# A nanobody against a Faecalibacterium DNA-binding protein

The nanobody (VHH) covers a surface made of two helical segments and their adjoining loops on a DNA-binding protein from Faecalibacterium. The target sequence may represent only one domain of that protein.

Target: MKRSKYASNQVRFGSIHDIYQRLQEEGYLISETALRSLVKAGAIHAFYHGKKALILYDEVLAYIKGSCSPEPAA

Starting nanobody: QVQLVESGGGLVQAGGSLRLSCAASGSISSIIYMGWYRQAPGKQRELVAAILYDGIIDYADSVKGRFTISRDNAKNTVYLQMNSLKPGDTAVYYCNLRAKYRGRYLAYWGQGTQVTVSS

The two are predicted to dock like this:
């Protein structure tokens, strides 16, 4: 686990479960099952290290807060 | 191009119920999810409920057991049944649709509908 001054010892890039756990600890009560489905659909970008999908905390937070990109500029 | 139109908001007494609707129109392709977000004055927007392409439903903990999301695929319409409403549910509720089109991820928002729960 990397330690970052920006993230206060909190995981920013990690497994679906680890990111889910951080979000729960911060009071963002999201379904882990829904998170896995979003990753499967490609709506949350996954990087694979062996068998593990690794995802970004900020991308999941954007889903929770509705900060997703608007429709593309024309 | 997709347009989302919310309806069903209003003023209700605590303990009451409301049913929100969101109708999607236009050129709709592979929907990833449809759902509801809300924003109260002075607060950040938050997820309320989403129904995913595979039928999985995601609720905010604060609304579990009280709110129910459902979808009518024939009408591209999502509903939010809100029961046992509390003053803390007062917010502007926004419909959201996220889709995949030609390899790109697109997000569409409604203009919002006000829900006010009086004590």
């Amino acid at each position: 686990m990397k330690r970052s001054k920006y993230a206060s010892n909190q995981v920013r890039f990690g497994s679906i479960h680890d990111i889910y756990q951080r979000l729960q600890e911060e009071g963002y009560l999201i379904s882990e099952t829904a998170l896995r489905s979003l990753v499967k659909a490609g709506a949350i970008h996954a990087f694979y290290h062996g068998k593990k999908a690794l995802i970004l905390y900020d991308e999941v937070l954007a889903y929770i807060k509705g900060s997703c990109s608007p429709e593309p500029a024309a | 191009q997709v347009q989302l139109v919310e309806s069903g908001g209003g003023l209700v007494q605590a303990g009451g119920s409301l049913r929100l609707s969101c109708a999607a129109s236009g050129s709709i392709s592979s929907i990833i999810y449809m759902g509801w977000y809300r924003q109260a004055p002075g607060k950040q927007r938050e997820l309320v409920a989403a129904i995913l392409y595979d039928g999985i439903i995601d609720y905010a903990d604060s609304v579990k057991g009280r709110f129910t999301i459902s979808r009518d695929n024939a009408k591209n319409t999502v509903y939010l049944q809100m029961n046992s409403l509390k003053p803390g549910d007062t917010a502007v509720y926004y419909c959201n649709l996220r889709a995949k089109y030609r390899g790109r991820y697109l997000a569409y928002w409604g203009q919002g509908t006000q829900v006010t729960v009086s004590s």

All structures here are modeled, so every effect on binding is a prediction rather than a measurement. Residues are numbered sequentially along each chain, without an antibody numbering scheme. Each round alters the parent, meaning the best design so far, and is compared with it.

## CDR2 and CDR3 along the helix from Thr33 to Ala41

Round 1 combines p.Tyr53Glu with p.Tyr108Phe. Binder Tyr53, in CDR2, rests against target Ala41, while Tyr108 in CDR3 has no consistent partner on the target. Predicted affinity is lower, and the starting design remains the parent. The variant cannot be placed reliably, leaving its contacts unknown. Charged glutamate may be a poor cover for alanine's methyl group, although its effect cannot be separated from that of Phe108.

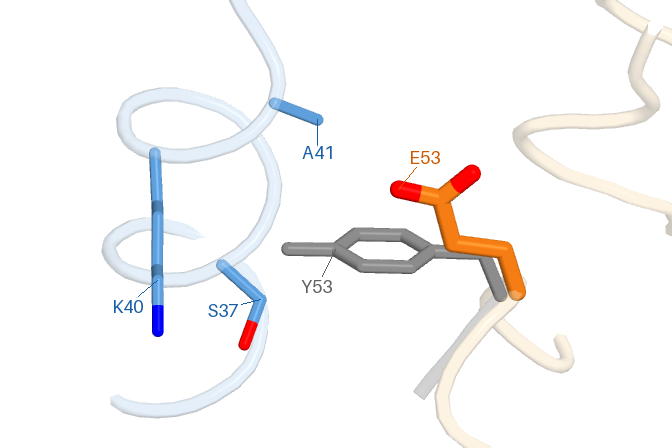
The p.Tyr53Glu substitution is overlaid on the parent's pose, with the old side chain gray, the new one orange and target Ser37, Lys40 and Ala41 blue. These views use one predicted model apiece and draw its polar contacts as dashes; only those that persist from model to model count as bonds in the text.

Round 2 makes two CDR2 substitutions, p.Leu52Pro and p.Asp58Phe. Leu52 lies across target Ala34, Ser37 and Leu38. Asp58 touches target Ala34 and hydrogen-bonds to Tyr63 and the Ser31 backbone. The pair is predicted to impair binding and is dropped. No dependable binding geometry emerges. Proline could distort the CDR2 backbone, and phenylalanine cannot reproduce aspartate's hydrogen bonds.

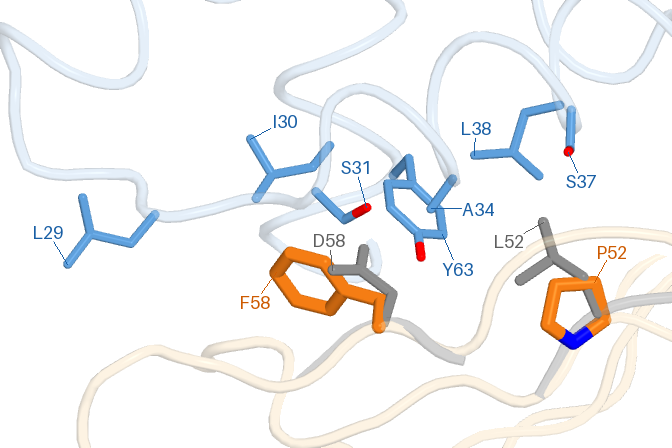
Target Ser31, Ala34, Leu38 and Tyr63 surround p.Leu52Pro and p.Asp58Phe, overlaid on the parent's pose.

Round 3 introduces p.Tyr105Asn in CDR3. The tyrosine sits against target Gly42 and hydrogen-bonds to the backbone of Ala41 and Gly42, where the helix ends. The result is a predicted gain, and Asn105 is carried forward. It keeps only the bond to Gly42. A compact amide may fit this turn more easily than a bulky ring, but the contacts alone do not explain the gain.

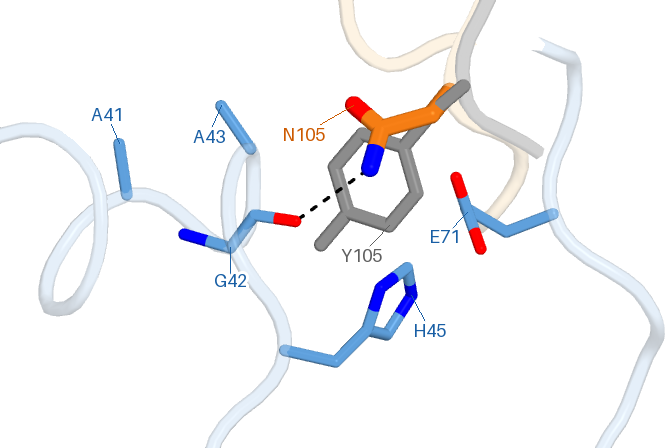
The p.Tyr105Asn substitution appears beside target Ala41, Gly42 and Ala43.

Round 4 pairs p.Tyr53Arg with p.Asn105Thr, replacing the ring on target Ala41 and the residue bonded to target Gly42. Predicted affinity is far lower, so neither is kept. The modeled complex is too uncertain to read. Arginine may cover alanine poorly, or threonine may miss the backbone bond.

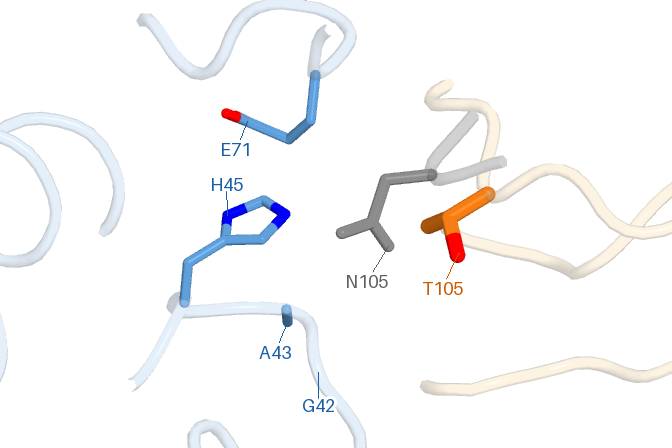
The p.Asn105Thr substitution is overlaid on the parent's pose near target Gly42 and Ala43.

Round 5 tests p.Leu52His with p.Tyr53Arg. Together the original residues cover target Ala34, Ser37, Leu38 and Ala41. A large predicted loss follows, and the parent stands. The new contacts are unresolved, but both substitutions bring polar groups to a largely nonpolar helix face, a plausible cost. Arg53 is common to this round and the previous one without being isolated in either.

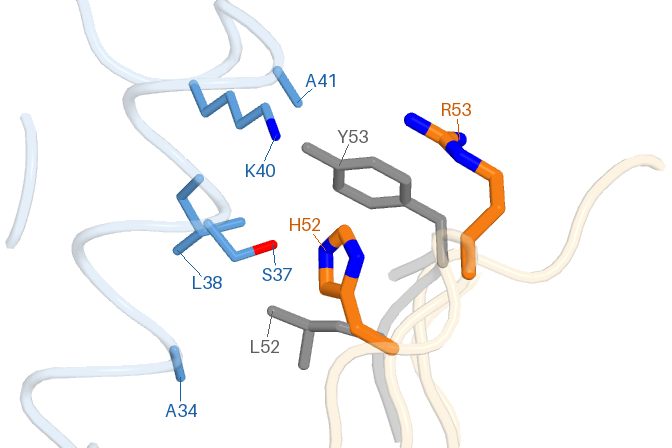
Target Ala34, Ser37, Leu38 and Ala41 are drawn with p.Leu52His and p.Tyr53Arg.

## The surface around Leu38, Ala43 and Tyr63

Round 6 makes p.Arg98Gln in CDR3, where the arginine hydrogen-bonds to the backbone of target Ala43. This is expected to reduce affinity sharply, and Arg98 stays. The variant has no reliable placement. In this parent, the shorter glutamine may be unable to reach the same backbone.

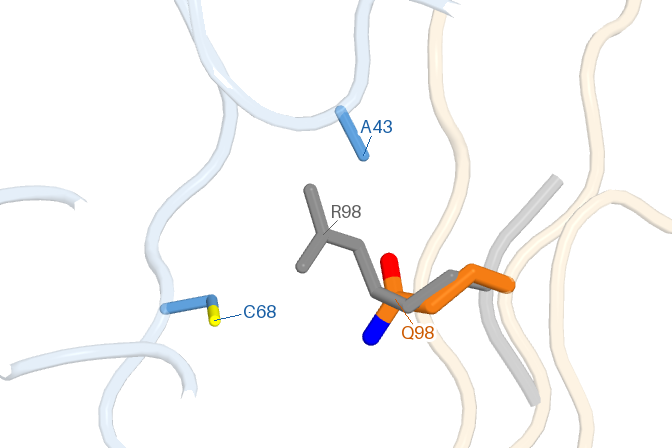
The p.Arg98Gln substitution is overlaid on the parent's pose with target Ala43 and Cys68.

Round 7 combines p.Tyr33Ile in CDR1 with p.Leu52Met. Binder Tyr33 leans on target Leu38 and Tyr63, and Leu52 on Ala34, Ser37 and Leu38. Predicted affinity is much lower, and both are discarded. How the variant would sit is unclear. Since both replacements are hydrophobic, shape may matter here as well as nonpolar character.

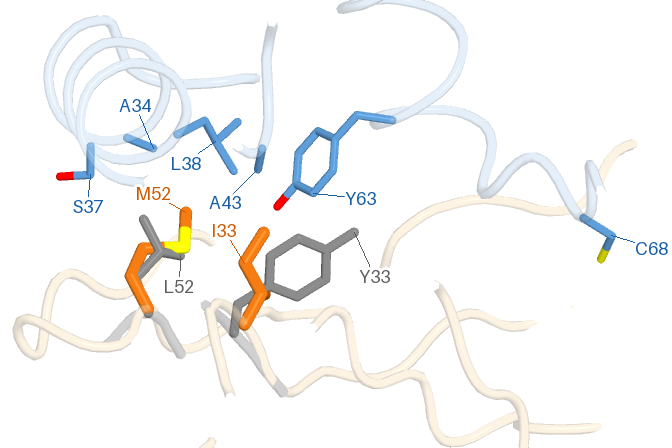
The p.Tyr33Ile and p.Leu52Met substitutions are shown with target Ala34, Leu38 and Tyr63.

Round 8 brings together p.Tyr33Val and p.Arg98Met, at the positions contacting target Leu38 and Tyr63 and the Ala43 backbone, respectively. The combination is predicted to impair binding severely and is not retained. Without a trustworthy complex, the explanation rests on chemistry: valine may be too short, and methionine's side chain cannot donate a hydrogen bond.

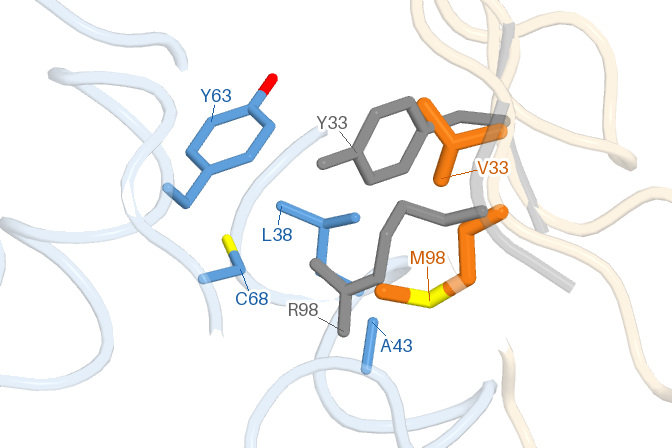
Target Leu38, Ala43 and Tyr63 accompany p.Tyr33Val and p.Arg98Met, overlaid on the parent's pose.

## CDR2 and its neighbors, from Leu29 to Ala43

Round 9 introduces p.Ala50Phe and p.Asp58Met in CDR2. Ala50 only grazes target Tyr63, whereas Asp58 touches target Ala34 and hydrogen-bonds to Tyr63 and the Ser31 backbone. The predicted loss is large, leaving the parent unchanged. No contacts can be assigned with confidence. Removing aspartate's hydrogen bonds is a plausible cause, though Phe50 may contribute.

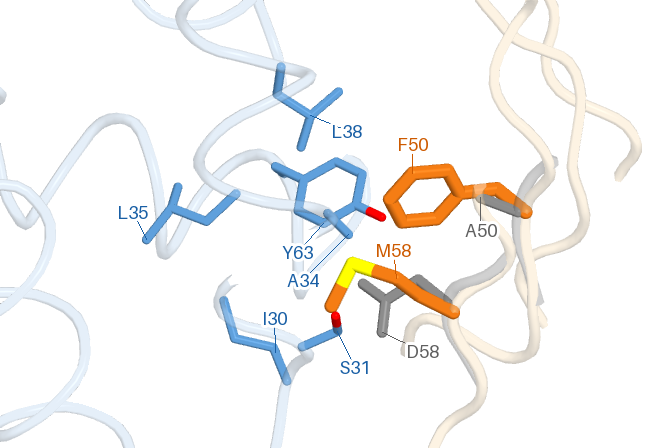
The p.Ala50Phe and p.Asp58Met substitutions are overlaid on the parent's pose near target Ser31, Ala34 and Tyr63.

Round 10 tests p.Ala50Trp with p.Tyr59Met. Both original residues make only glancing contact, Ala50 with target Tyr63 and Tyr59 with target Leu29. The pair is expected to enhance affinity and enters the parent.

Trp50 now presses against target Ile30 and Ile64, while Met59 still just brushes Leu29. Binder Tyr37 moves its backbone hydrogen bond from target Tyr63 to Ile64 and leaves Lys65, and binder Tyr33 leaves target Leu38. Binder Leu47 reaches target Leu29, and binder Tyr53 bonds to the target's Ser37 backbone. The gain could reflect new hydrophobic contact or this wider resettling, and neither substitution is isolated.

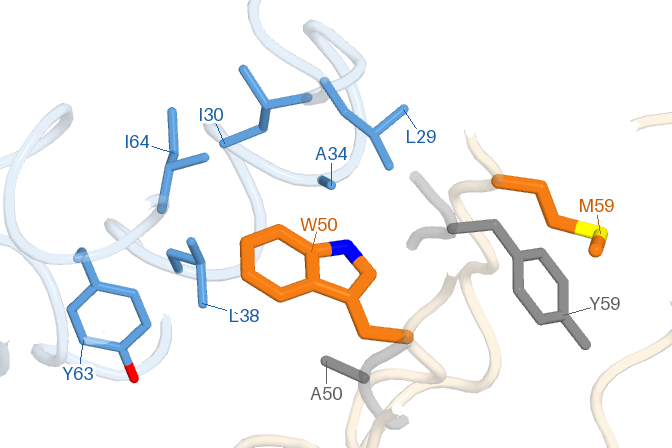
Target Leu29, Ile30, Tyr63 and Ile64 are shown around p.Ala50Trp and p.Tyr59Met.

Round 11 pairs p.Leu52Trp with p.Lys100Thr. Leu52 now contacts target Ala34 and Leu38, and Lys100 in CDR3 hydrogen-bonds to the backbone of target Ala41. Predicted affinity is far lower, and the pair is dropped. The binding arrangement is uncertain. Tryptophan may crowd the helix, and threonine may fall short of the backbone that lysine reaches.

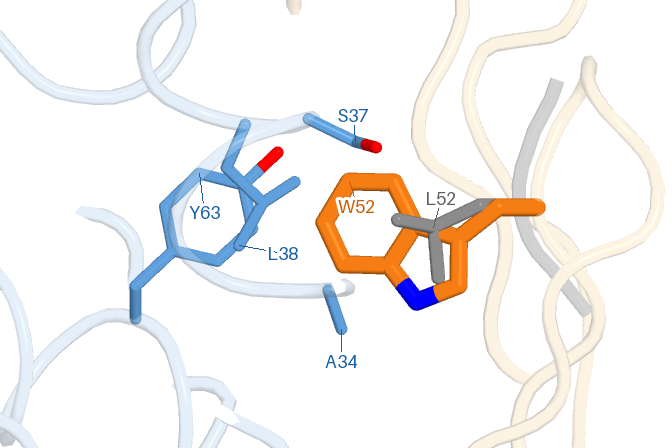
The p.Leu52Trp substitution is overlaid on the parent's pose beside target Ala34, Ser37 and Leu38.

Round 12 makes p.Ile32Ser in CDR1, where isoleucine lies against target Ala43. This alone brings a large predicted loss, so Ile32 stays. The variant's contacts are undetermined. Small, polar serine may give up useful nonpolar contact or weaken support for the loop's shape.

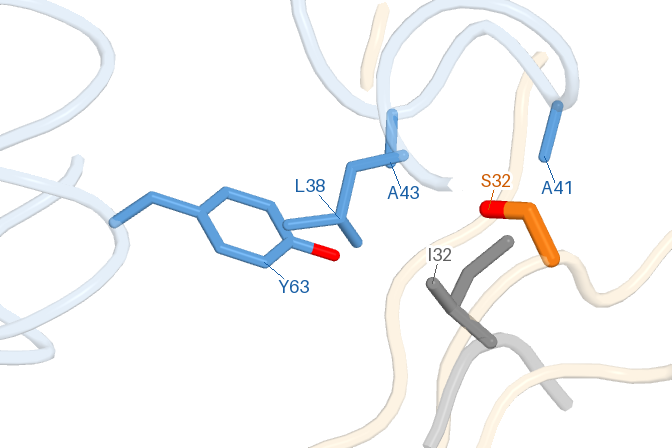
The p.Ile32Ser substitution appears with target Leu38, Ala41, Ala43 and Tyr63.

Round 13 tests p.Asp58Glu. In this parent, Asp58 nestles against target Leu29, Ile30 and Ser31, hydrogen-bonding to the serine's backbone and side chain. The substitution is expected to reduce affinity greatly and is rejected. The variant cannot be positioned with confidence. Because glutamate keeps the charge and adds only a methylene, the result suggests that this loop needs the carboxylate at a precise distance.

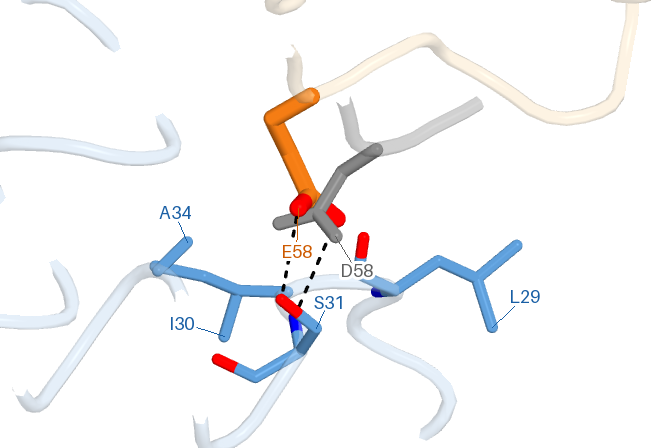
Target Leu29, Ile30, Ser31 and Ala34 surround p.Asp58Glu.

## The Tyr63 to Cys68 segment and the Gly42 turn

Round 14 combines p.Tyr33Arg with p.Arg98Gln. Binder Tyr33 touches target Tyr63. Arg98 by now lies along target Tyr63, Gly66 and Cys68, bonding to the backbone of Tyr63 and Gly66. The pair is predicted to improve binding, and both are carried forward.

Arg33 keeps the contact with target Tyr63 and adds a bond to its backbone. Gln98 touches target Tyr63 and Gly66 and bonds to the Tyr63 and Ser67 backbone. Binder Tyr37 and Asn96 gain bonds to the target's Gly66 backbone, and Tyr37 regains contact with Lys65. The same p.Arg98Gln gives a large predicted loss in round 6, so its effect appears to depend on context. Arg33, the shifted interface or both may let glutamine join this network.

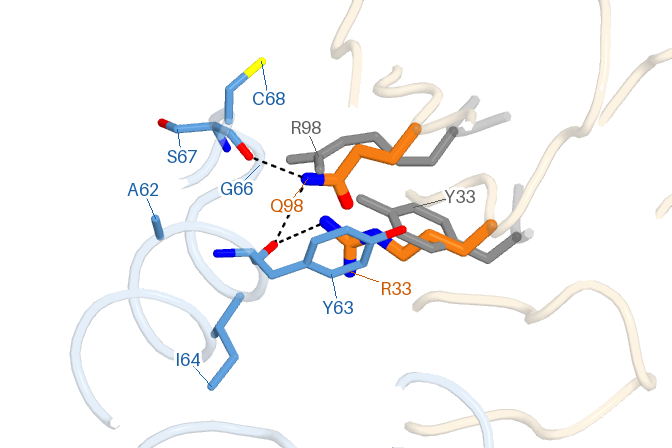
The p.Tyr33Arg and p.Arg98Gln substitutions are shown with target Tyr63, Gly66, Ser67 and Cys68.

Round 15 alters CDR3 with p.Lys100Leu and p.Leu106Gly. Here Lys100 rests on target Gly42, and Leu106 skims target Cys68. Predicted affinity is much lower, and the parent is kept. No reliable complex is available, but leucine lacks the amine that lysine can offer to carbonyls at the helix end, which may account for the loss.

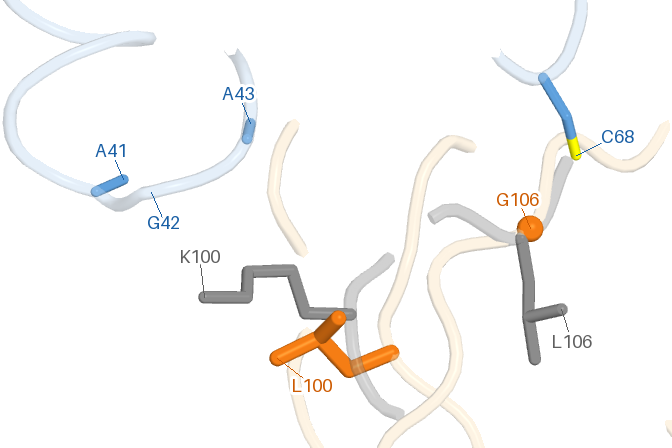
The p.Lys100Leu and p.Leu106Gly substitutions are overlaid on the parent's pose near target Ala41, Gly42 and Cys68.

Round 16 pairs p.Trp50Ala with p.Leu106Gly. Trp50 contacts target Ile30, Leu38 and Ile64, while Leu106 has only its marginal contact with Cys68. The outcome is a predicted gain, and this variant becomes the parent.

Ala50 has no persistent target contact, Gly106 remains at the fringe of target Cys68, and binder Ile32 leaves target Ala43. These contacts do not explain the gain. Glycine might relax CDR3, or tryptophan might no longer suit the rearranged interface. Gly106 is at least tolerated here, which points toward Leu100 as the problem in round 15.

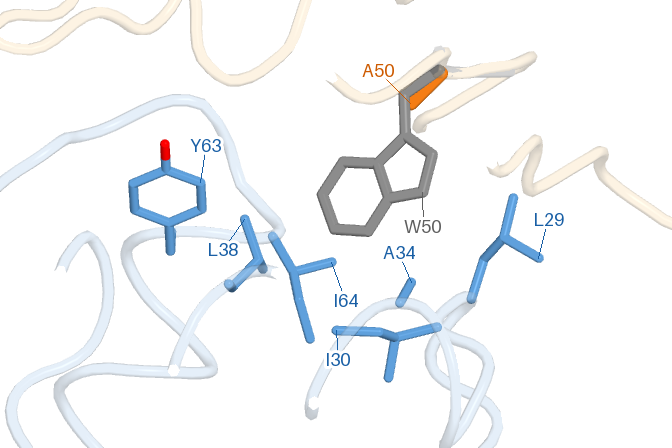
Target Ile30, Leu38, Tyr63 and Ile64 are drawn around p.Trp50Ala.

Round 17 makes p.Lys100Asn, replacing a lysine that again hydrogen-bonds to the backbone of target Ala41. It is predicted to impair binding strongly, and Lys100 stays. Asn100 finds no stable partner on the target, and binder Arg33 no longer rests against target Tyr63. Asparagine is probably too short, and it lacks the positive charge that generally suits a helix's C-terminal end.

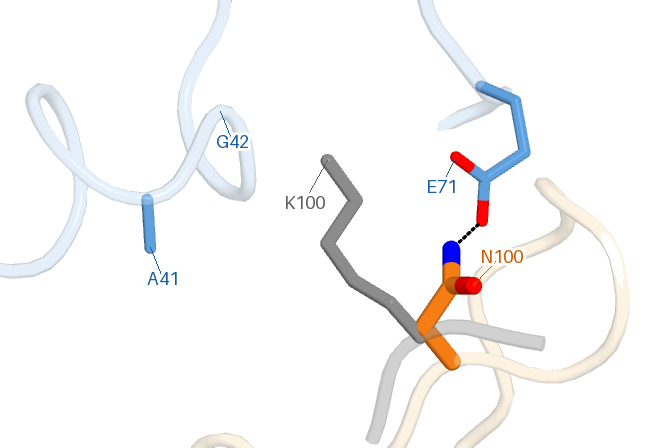
The p.Lys100Asn substitution appears with target Ala41, Gly42 and Glu71.

## The whole interface

The best design overall comes from round 16, with far higher predicted affinity than the starting nanobody. It carries p.Tyr33Arg, p.Tyr59Met, p.Arg98Gln, p.Tyr105Asn and p.Leu106Gly, and position 50 is alanine again.

Final nanobody: QVQLVESGGGLVQAGGSLRLSCAASGSISSIIRMGWYRQAPGKQRELVAAILYDGIIDMADSVKGRFTISRDNAKNTVYLQMNSLKPGDTAVYYCNLQAKYRGRNGAYWGQGTQVTVSS

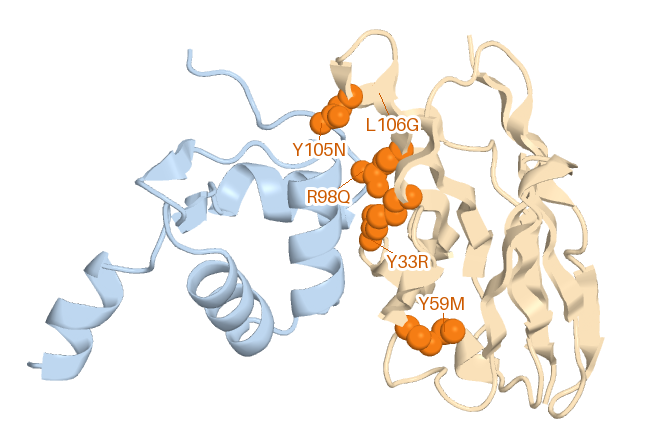
The final complex shows the target in pale blue, the binder in pale orange and the side chains that differ from the start as orange spheres.

The predictions favor a binder that hydrogen-bonds to the target's exposed backbone. Binder Arg33, Tyr37, Asn96 and Gln98 supply polar groups along target Tyr63 to Ser67, flanked by contacts from binder Ala107 and Trp109. Arg33 and Gln98 are supported only as a pair. At target Ala41 to Ala43, the preference is for long, positive Lys100 and compact, polar Asn105. At target Ser31 it is for the short carboxylate of Asp58.

Across the helix from target Thr33 to Ala41, the models favor aliphatic Leu52 and Ile56 and aromatic Tyr53 on the binder, with Asp54 bonding to target Ser37. Binder Leu47 covers target Leu29. Ile32 is worth keeping on the binder although its direct contact disappears, whereas bulk at positions 50 and 106 appears unnecessary.

The clearest predicted liabilities are glutamate at 58, asparagine at 100, serine at 32 and glutamine at 98 without its supporting context. Replacing Leu52, putting a charge at 53 or placing a branched aliphatic residue at 33 also looks unfavorable, though that evidence comes only from paired substitutions.